Biochemist: This site on the GxxExxY protein exposes aromatic and methionine side chains, ringed by charges and bordered by a strand. How does a minibinder cover the greasy center while satisfying the polar rim?

The target sequence is: MNTKYESTKVKKDLVFAKESYEIMGIVFKVFKELGFGHKESFFQKALAKSFKDNDFEFREQLRFKVRYKGEDLGIYVLDFLIFNKIILEIKQRNFISSKDIDQLYKYLKAMKLKLGIIITFTSEGVRYKRVVNLD

The starting binder is: MKPPRKENFTGGESPFPTDEQMKTPEAVAAYFLEVYEALVANIRARAAAGETDGRLSPRDRSMLRWLRDMIEEALEAAQ

Co-folded model of the target and the binder:
Amino acid sequence: MNTKYESTKVKKDLVFAKESYEIMGIVFKVFKELGFGHKESFFQKALAKSFKDNDFEFREQLRFKVRYKGEDLGIYVLDFLIFNKIILEIKQRNFISSKDIDQLYKYLKAMKLKLGIIITFTSEGVRYKRVVNLD
Amino acid sequence: MKPPRKENFTGGESPFPTDEQMKTPEAVAAYFLEVYEALVANIRARAAAGETDGRLSPRDRSMLRWLRDMIEEALEAAQ
């Protein structure tokens, strides 16, 4: 069982493997059908349509006020919140930076969510990163 | 539910896994290994039919890598 937190020792849990499979199946389908090099909005619209066609529960372009140690950092627009528990972020670059990972981790903590996935569509395929918050 | 065809999970050809198939790290690893093997079989069949140039497509390579990483993550969680 990979849903427990341990307050004294952090260990890797296999978080939401079923949902990850379902989401990534849609991602690979969109990649096959659209390819790469399109505007981010094209990828977002294609993913939203595929999520809807598969009866996924999701919200897109979700606005969230981000705070850090009592200071407002601003309002962030999340690409997707899926199953009310997984953030999916799409980048148009051909790589995923450490700043992207740090930012997603902050969102996960602020929203008390366990999993975010960052993806990018490239000529060499789909690149991804799972960001896990066991807090 | 999707049709029962055993292909890669893009294009709606692989069914979504059940909760039972995903309830333990060992079961997750076994499921992703089955999908990995089915994808390899599909790739080989397309090559034998002359439908490819003998190179893995970017999509197939990405899917194999993702499945590999999920299997590794599941096996790590099992320990």

Structural biologist: All structures and binding outcomes here are computed, so experiments might show something different.

Biochemist: Take M to T at position 63, in binder helix 3, where methionine rests on target F28. Is binding tighter or looser than at the start?

Structural biologist: Looser, by prediction. Threonine still reaches target F28, but its short, polar side chain probably covers the ring less well.

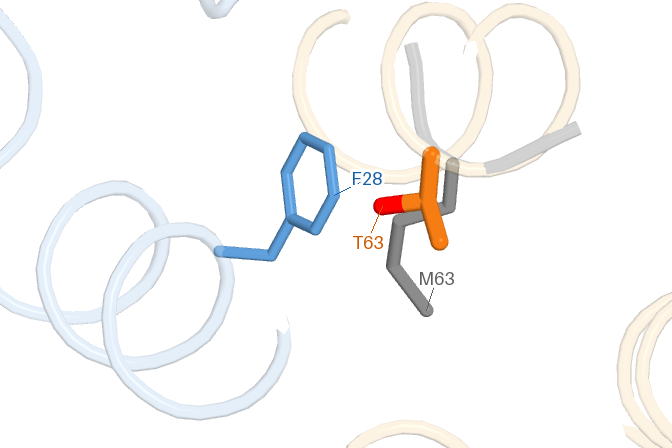
M to T at position 63 beside target F28, with the old side chain gray, the new orange and the target blue. In every panel, a dashed line is a polar contact in that particular model; a bond that most other predictions lack is treated as absent in the text.

Biochemist: Next come F to H at position 9, F to V at 32 and E to W at 76. Binder loop residue F9 covers target Y21, M24, G25 and F28; F32 meets target Y21, and E76 grazes target K12. Is stronger binding likely?

Structural biologist: No, it is predicted to be far weaker, with no reliable placement. Losing two phenyl rings may be responsible, but the edits cannot be separated.

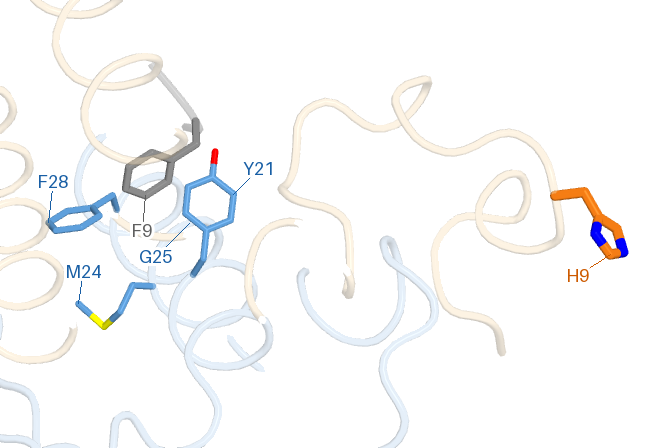
F to H at position 9, overlaid on the earlier pose with target Y21, M24, G25 and F28.

Biochemist: Binder S62, in helix 3, lies against target G125 and V126, hydrogen bonding to the latter's backbone. Would S to A at position 62 be an improvement?

Structural biologist: No, a predicted setback. Alanine only brushes target F28 and V126, and the missing hydroxyl bond is the likely cost.

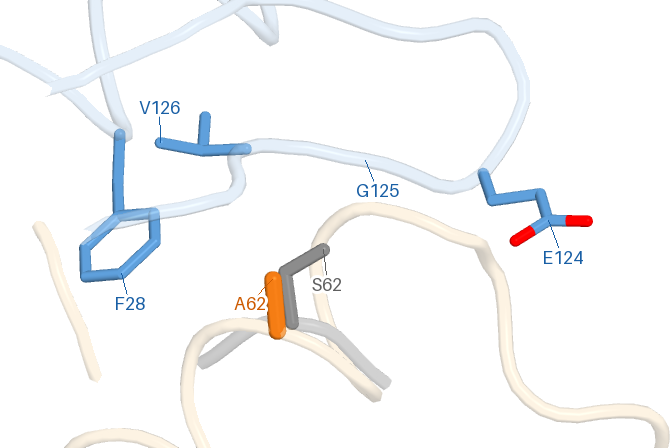
S to A at position 62 near target F28, G125 and V126.

Biochemist: Binder loop residue N8 makes no lasting target contact. Does N to D at position 8 strengthen binding?

Structural biologist: Yes, greatly in the prediction, making this the running best. Aspartate has no lasting contact either, though binder P58 gains target S123, and binder R65 and W66 gain backbone hydrogen bonds with target Y128. Negative charge might suit the site's lysines, but no direct contact explains the gain.

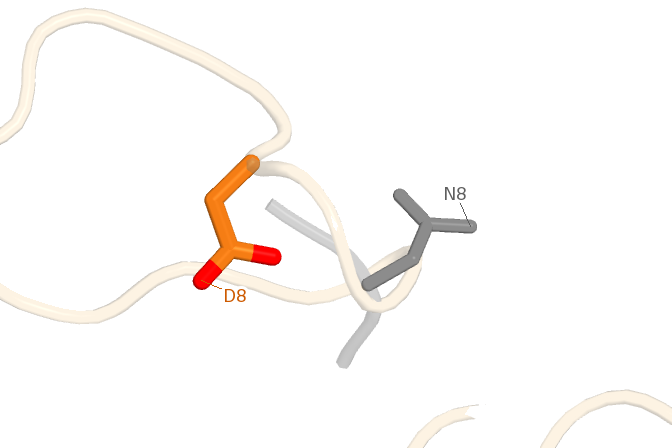
N to D at position 8, with the old binder overlaid on the new pose and no target residue close enough to draw.

Biochemist: In helix 3, take S to M at position 62, W to L at 66 and A to Y at 74. The serine bonds to target V126, the tryptophan spans target S20, Y21, M24, F28 and Y128, and the alanine grazes target L14. How does this rank?

Structural biologist: Far below the running best, with no convincing modelled complex. Crowding at 62 or 74 and losing the central ring could each contribute.

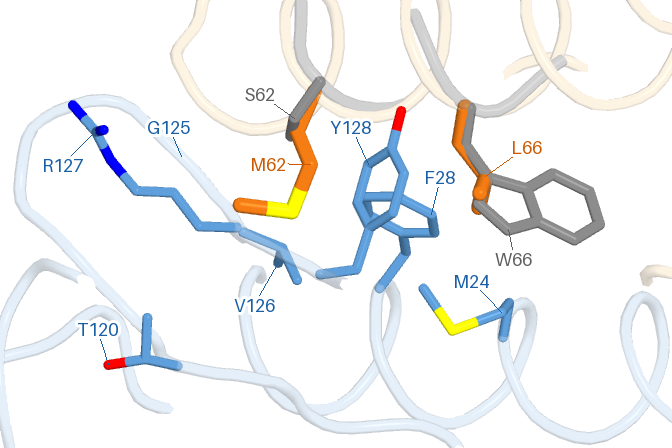
W to L at position 66 and S to M at 62, overlaid on the earlier pose near target M24, F28, V126 and Y128.

Biochemist: Does W to F at position 66 alone, on that same patch, compromise recognition?

Structural biologist: No, predicted recognition is about the same, so the running best stays. Phenylalanine meets the same five target residues, although the backbone bonds with target Y128 disappear. One ring seems sufficient.

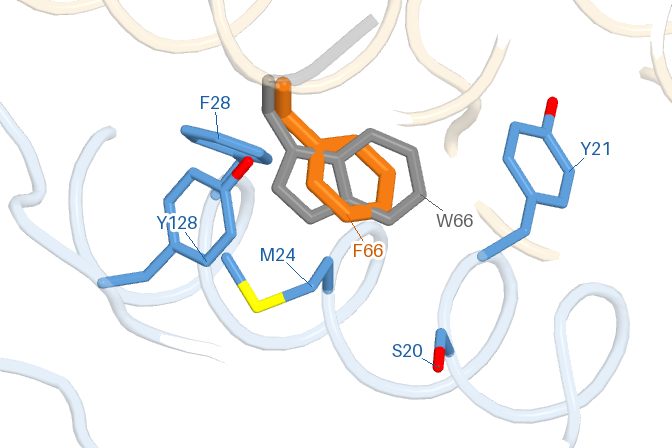
W to F at position 66 among target S20, Y21, M24, F28 and Y128.

Biochemist: Now K to Q at position 6, F to V at 9 and D to S at 69. The loop lysine skims target K29 and N54, the phenylalanine covers the greasy center, and the aspartate hydrogen bonds to target Y128. Tighter or looser?

Structural biologist: Far looser in the prediction, with no dependable pose. Removing binder F9 is again a suspect, though not isolated.

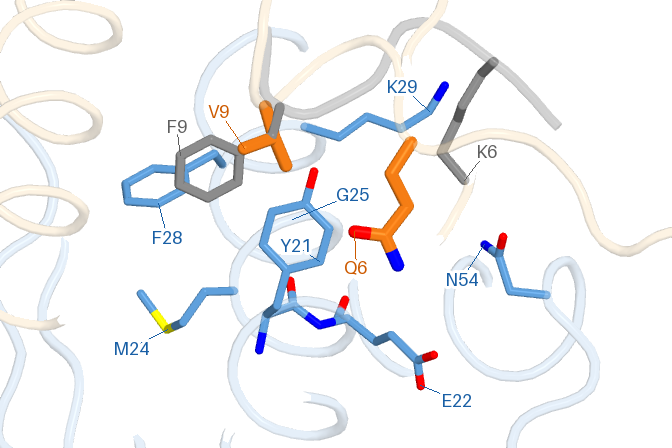
F to V at position 9 and K to Q at 6 near target Y21, F28, K29 and N54.

Biochemist: In the binder's loop, R5 touches target N54, E7 forms a salt bridge with target K32, and P17 meets target Y21. Are R to S at position 5, E to L at 7 and P to E at 17 likely to help?

Structural biologist: No, predicted binding is much weaker. The pose shifts and none of the new residues holds a contact, suggesting the loop has lost its tethers.

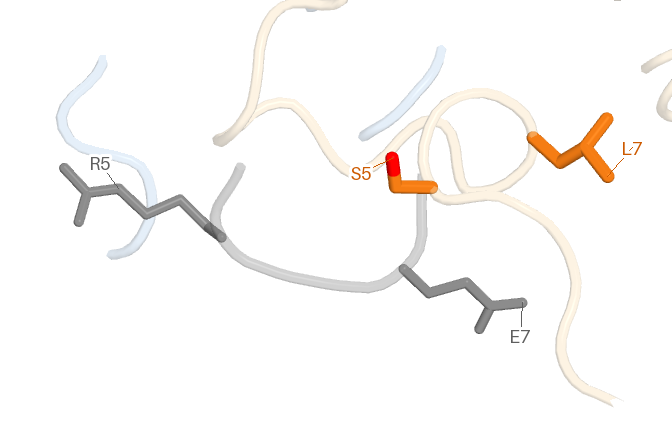
R to S at position 5 and E to L at 7, with the old binder overlaid on the new pose and no target residue close enough to draw.

Biochemist: Would S to N at position 62, replacing the hydroxyl bonded to target V126, improve on the running best?

Structural biologist: No, it is a large predicted setback, without a trustworthy pose. Asparagine can hydrogen bond, but is probably too bulky so close to the strand.

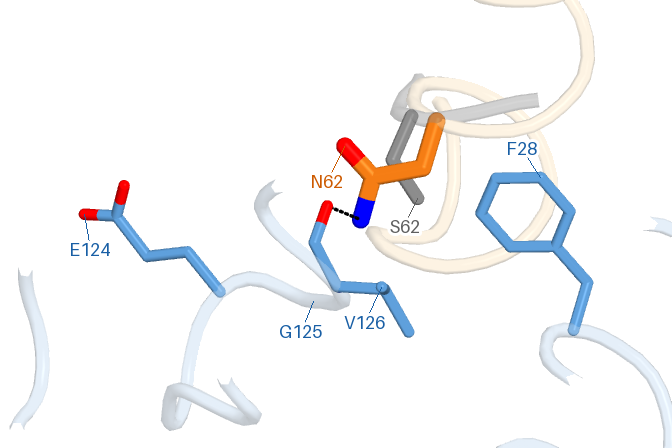
S to N at position 62 near target F28, G125 and V126.

Biochemist: Consider Y to I at position 31, S to D at 62 and M to V at 63. The originals contact target Y21, V126 and F28, respectively. Does binding strengthen?

Structural biologist: No, computed binding is far weaker, and placement is uncertain. Positions 62 and 63 were each sensitive alone, so several losses may add up.

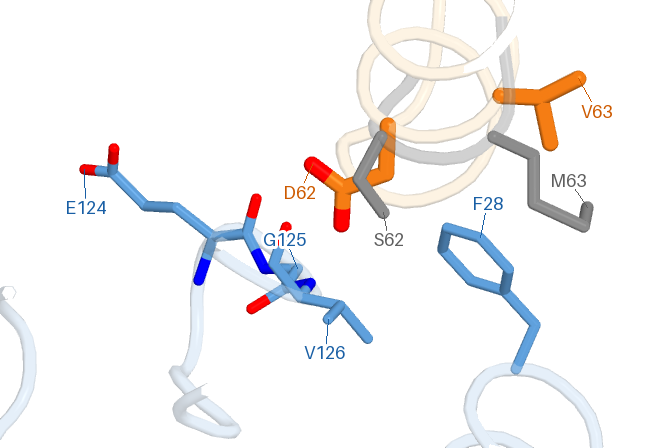
S to D at position 62 and M to V at 63, overlaid on the earlier pose near target F28, E124 and V126.

Biochemist: How about R to Y at position 5, R to K at 65 and A to E at 77? Binder R5 meets target N54, R65 has a backbone bond with target Y128, and A77 skims target K11, K12 and L14. Where does this variant rank?

Structural biologist: Far below the running best, by prediction. No reliable complex emerges, so contacts cannot say why.

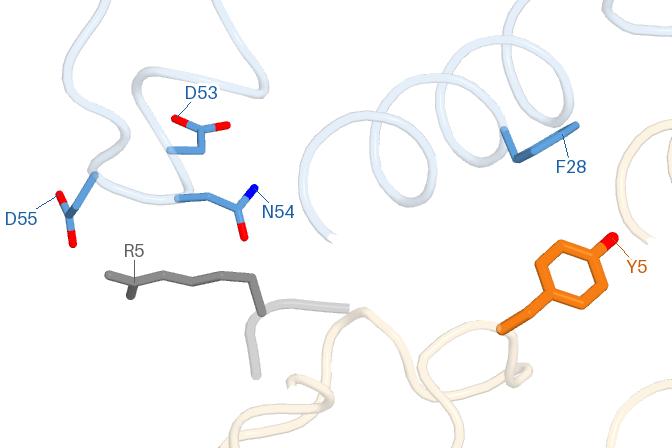
R to Y at position 5, overlaid on the earlier pose near target D53, N54 and D55.

Biochemist: Binder loop residue F16 rests on target E22 and F56. Does F to V at position 16 compromise recognition?

Structural biologist: Yes, severely in the prediction. The binder sits differently, with valine against target F28 and K32. The larger ring probably helps hold the loop in place.

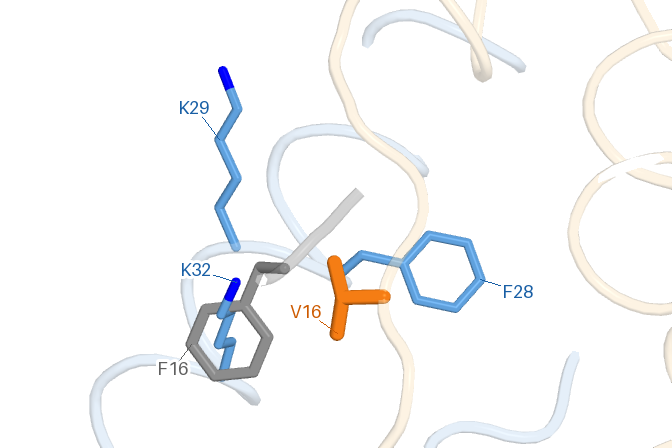
F to V at position 16 near target F28, K29 and K32, with the old binder overlaid on the new pose.

Biochemist: In helix 3, take R to L at position 59, M to L at 63 and D to W at 69. The arginine lies on target F31 and K32 and bonds to target F28's backbone; the others contact target F28 and Y128, respectively. Tighter or looser?

Structural biologist: Looser, as modelled. Both leucines touch target F28 and the tryptophan meets target Y128, but the hydrogen bonds are gone. That may outweigh removing a positive charge beside target K32.

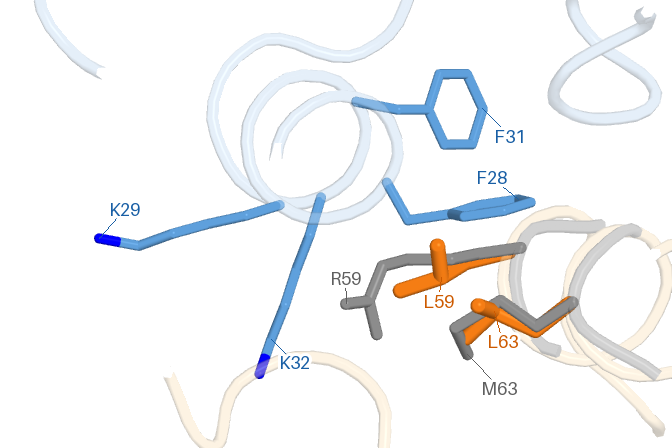
R to L at position 59 and M to L at 63 near target F28, F31 and K32.

Biochemist: Next are M to W at position 22, R to A at 59 and W to F at 66. The methionine, in helix 1, touches target A17 and K18; the arginine adjoins target K32, and the tryptophan covers the center. Is stronger binding likely?

Structural biologist: Yes, it is predicted, and this becomes the running best. In a shifted pose, binder W22 adds target Y21, A59 retains target F31 and K32, and F66 keeps the central patch. Since the edit at 66 was neutral alone, extra aromatic packing or reduced repulsion may explain the gain.

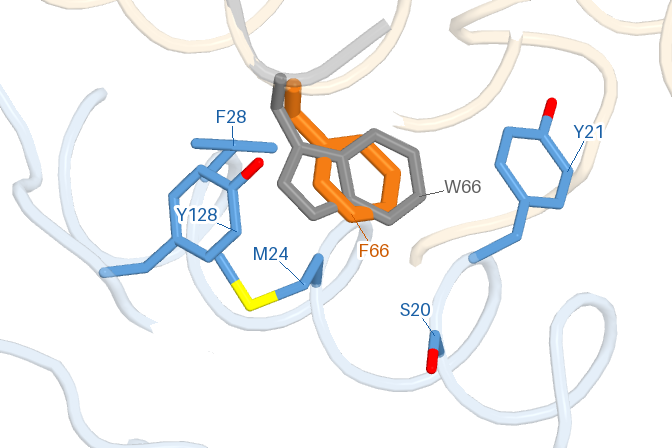
W to F at position 66 against target S20, Y21, M24, F28 and Y128.

Biochemist: The binder's first residue has no persistent target contact. Would M to Y at position 1 be an improvement?

Structural biologist: No, it is a lateral change in the prediction and is not kept. Tyrosine touches and hydrogen bonds to target E22, but ordering a loose terminus may offset that.

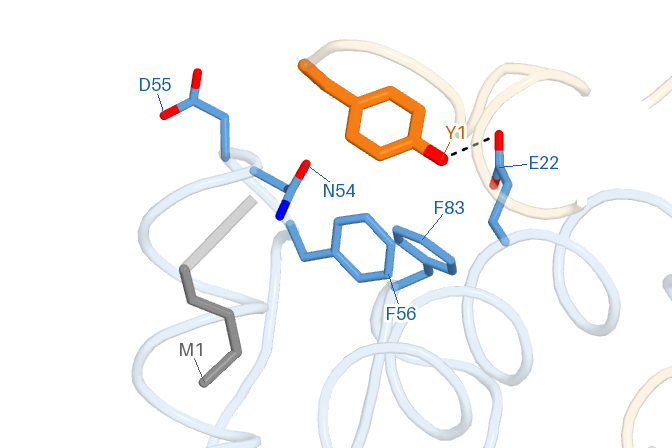
M to Y at position 1 near target E22 and F56, with the old binder overlaid on the new pose.

Biochemist: Do F to Y at position 32, S to G at 62 and F to W at 66 strengthen binding? The originals meet target Y21, target F28 and V126, and the central patch, respectively.

Structural biologist: No, predicted binding weakens. Both new aromatics touch target Y21, but glycine loses the strand hydrogen bond, and binder F9 loses packing. The missing hydroxyl plausibly contributes, as with alanine.

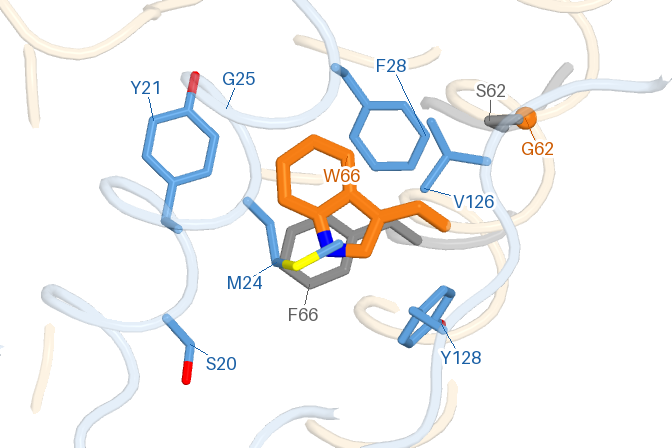
F to W at position 66 and S to G at 62 near target Y21, F28, V126 and Y128.

Biochemist: Take F to L at position 32, A to S at 74 and A to M at 77. Binder F32, in helix 2, meets target Y21; A74 rests on target L14, which binder A77 grazes. How does this rank?

Structural biologist: Far below the running best, as computed. Leucine keeps target Y21 and methionine reaches target K12, D13 and L14, but serine hardly meets that leucine, and binder F16 loses its contacts. Poorer hydrophobic packing may be responsible, with no single edit isolated.

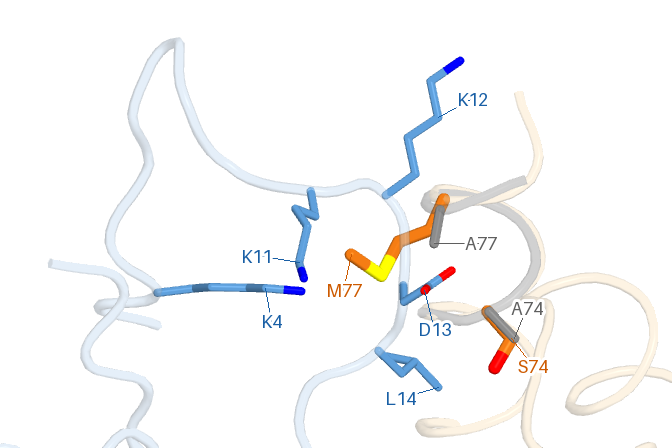
A to M at position 77 and A to S at 74 near target K12, D13 and L14.

Biochemist: Which design is best overall?

Structural biologist: The one carrying N to D at position 8, M to W at 22, R to A at 59 and W to F at 66. It is predicted to bind far better than the start, with a confidently modelled interface.

Its sequence is: MKPPRKEDFTGGESPFPTDEQWKTPEAVAAYFLEVYEALVANIRARAAAGETDGRLSPADRSMLRFLRDMIEEALEAAQ

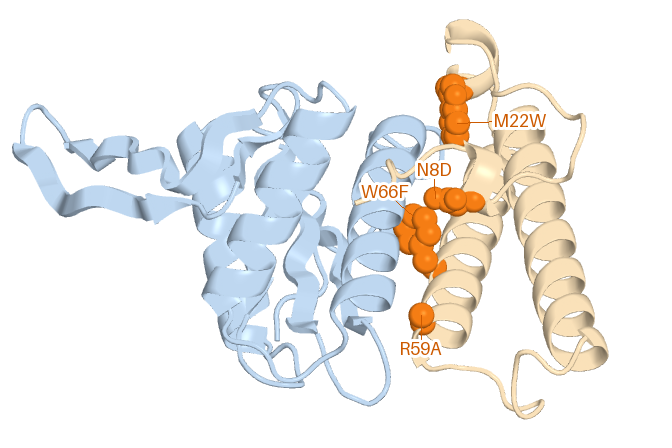
The final complex, with the target pale blue, the binder pale orange and side chains that differ from the start as orange spheres.

Biochemist: What does this target want from a binder?

Structural biologist: The predictions favor aromatics at binder positions 9, 16, 22, 31, 32 and 66 around target Y21, with phenylalanine or tryptophan serving at 66, and methionine at 63 against target F28. At 62 they favor serine, small and able to bond to the strand's backbone.

At the rim, binder D19 and E73 pair with target K18 and R130, and binder D69 bonds to target Y128. Aspartate is favored at 8, and alanine at 59 may help. The predictions argue against shrinking the loop phenylalanines, enlarging position 62 or removing its hydroxyl, and trading the rim's polar bonds for greasy bulk.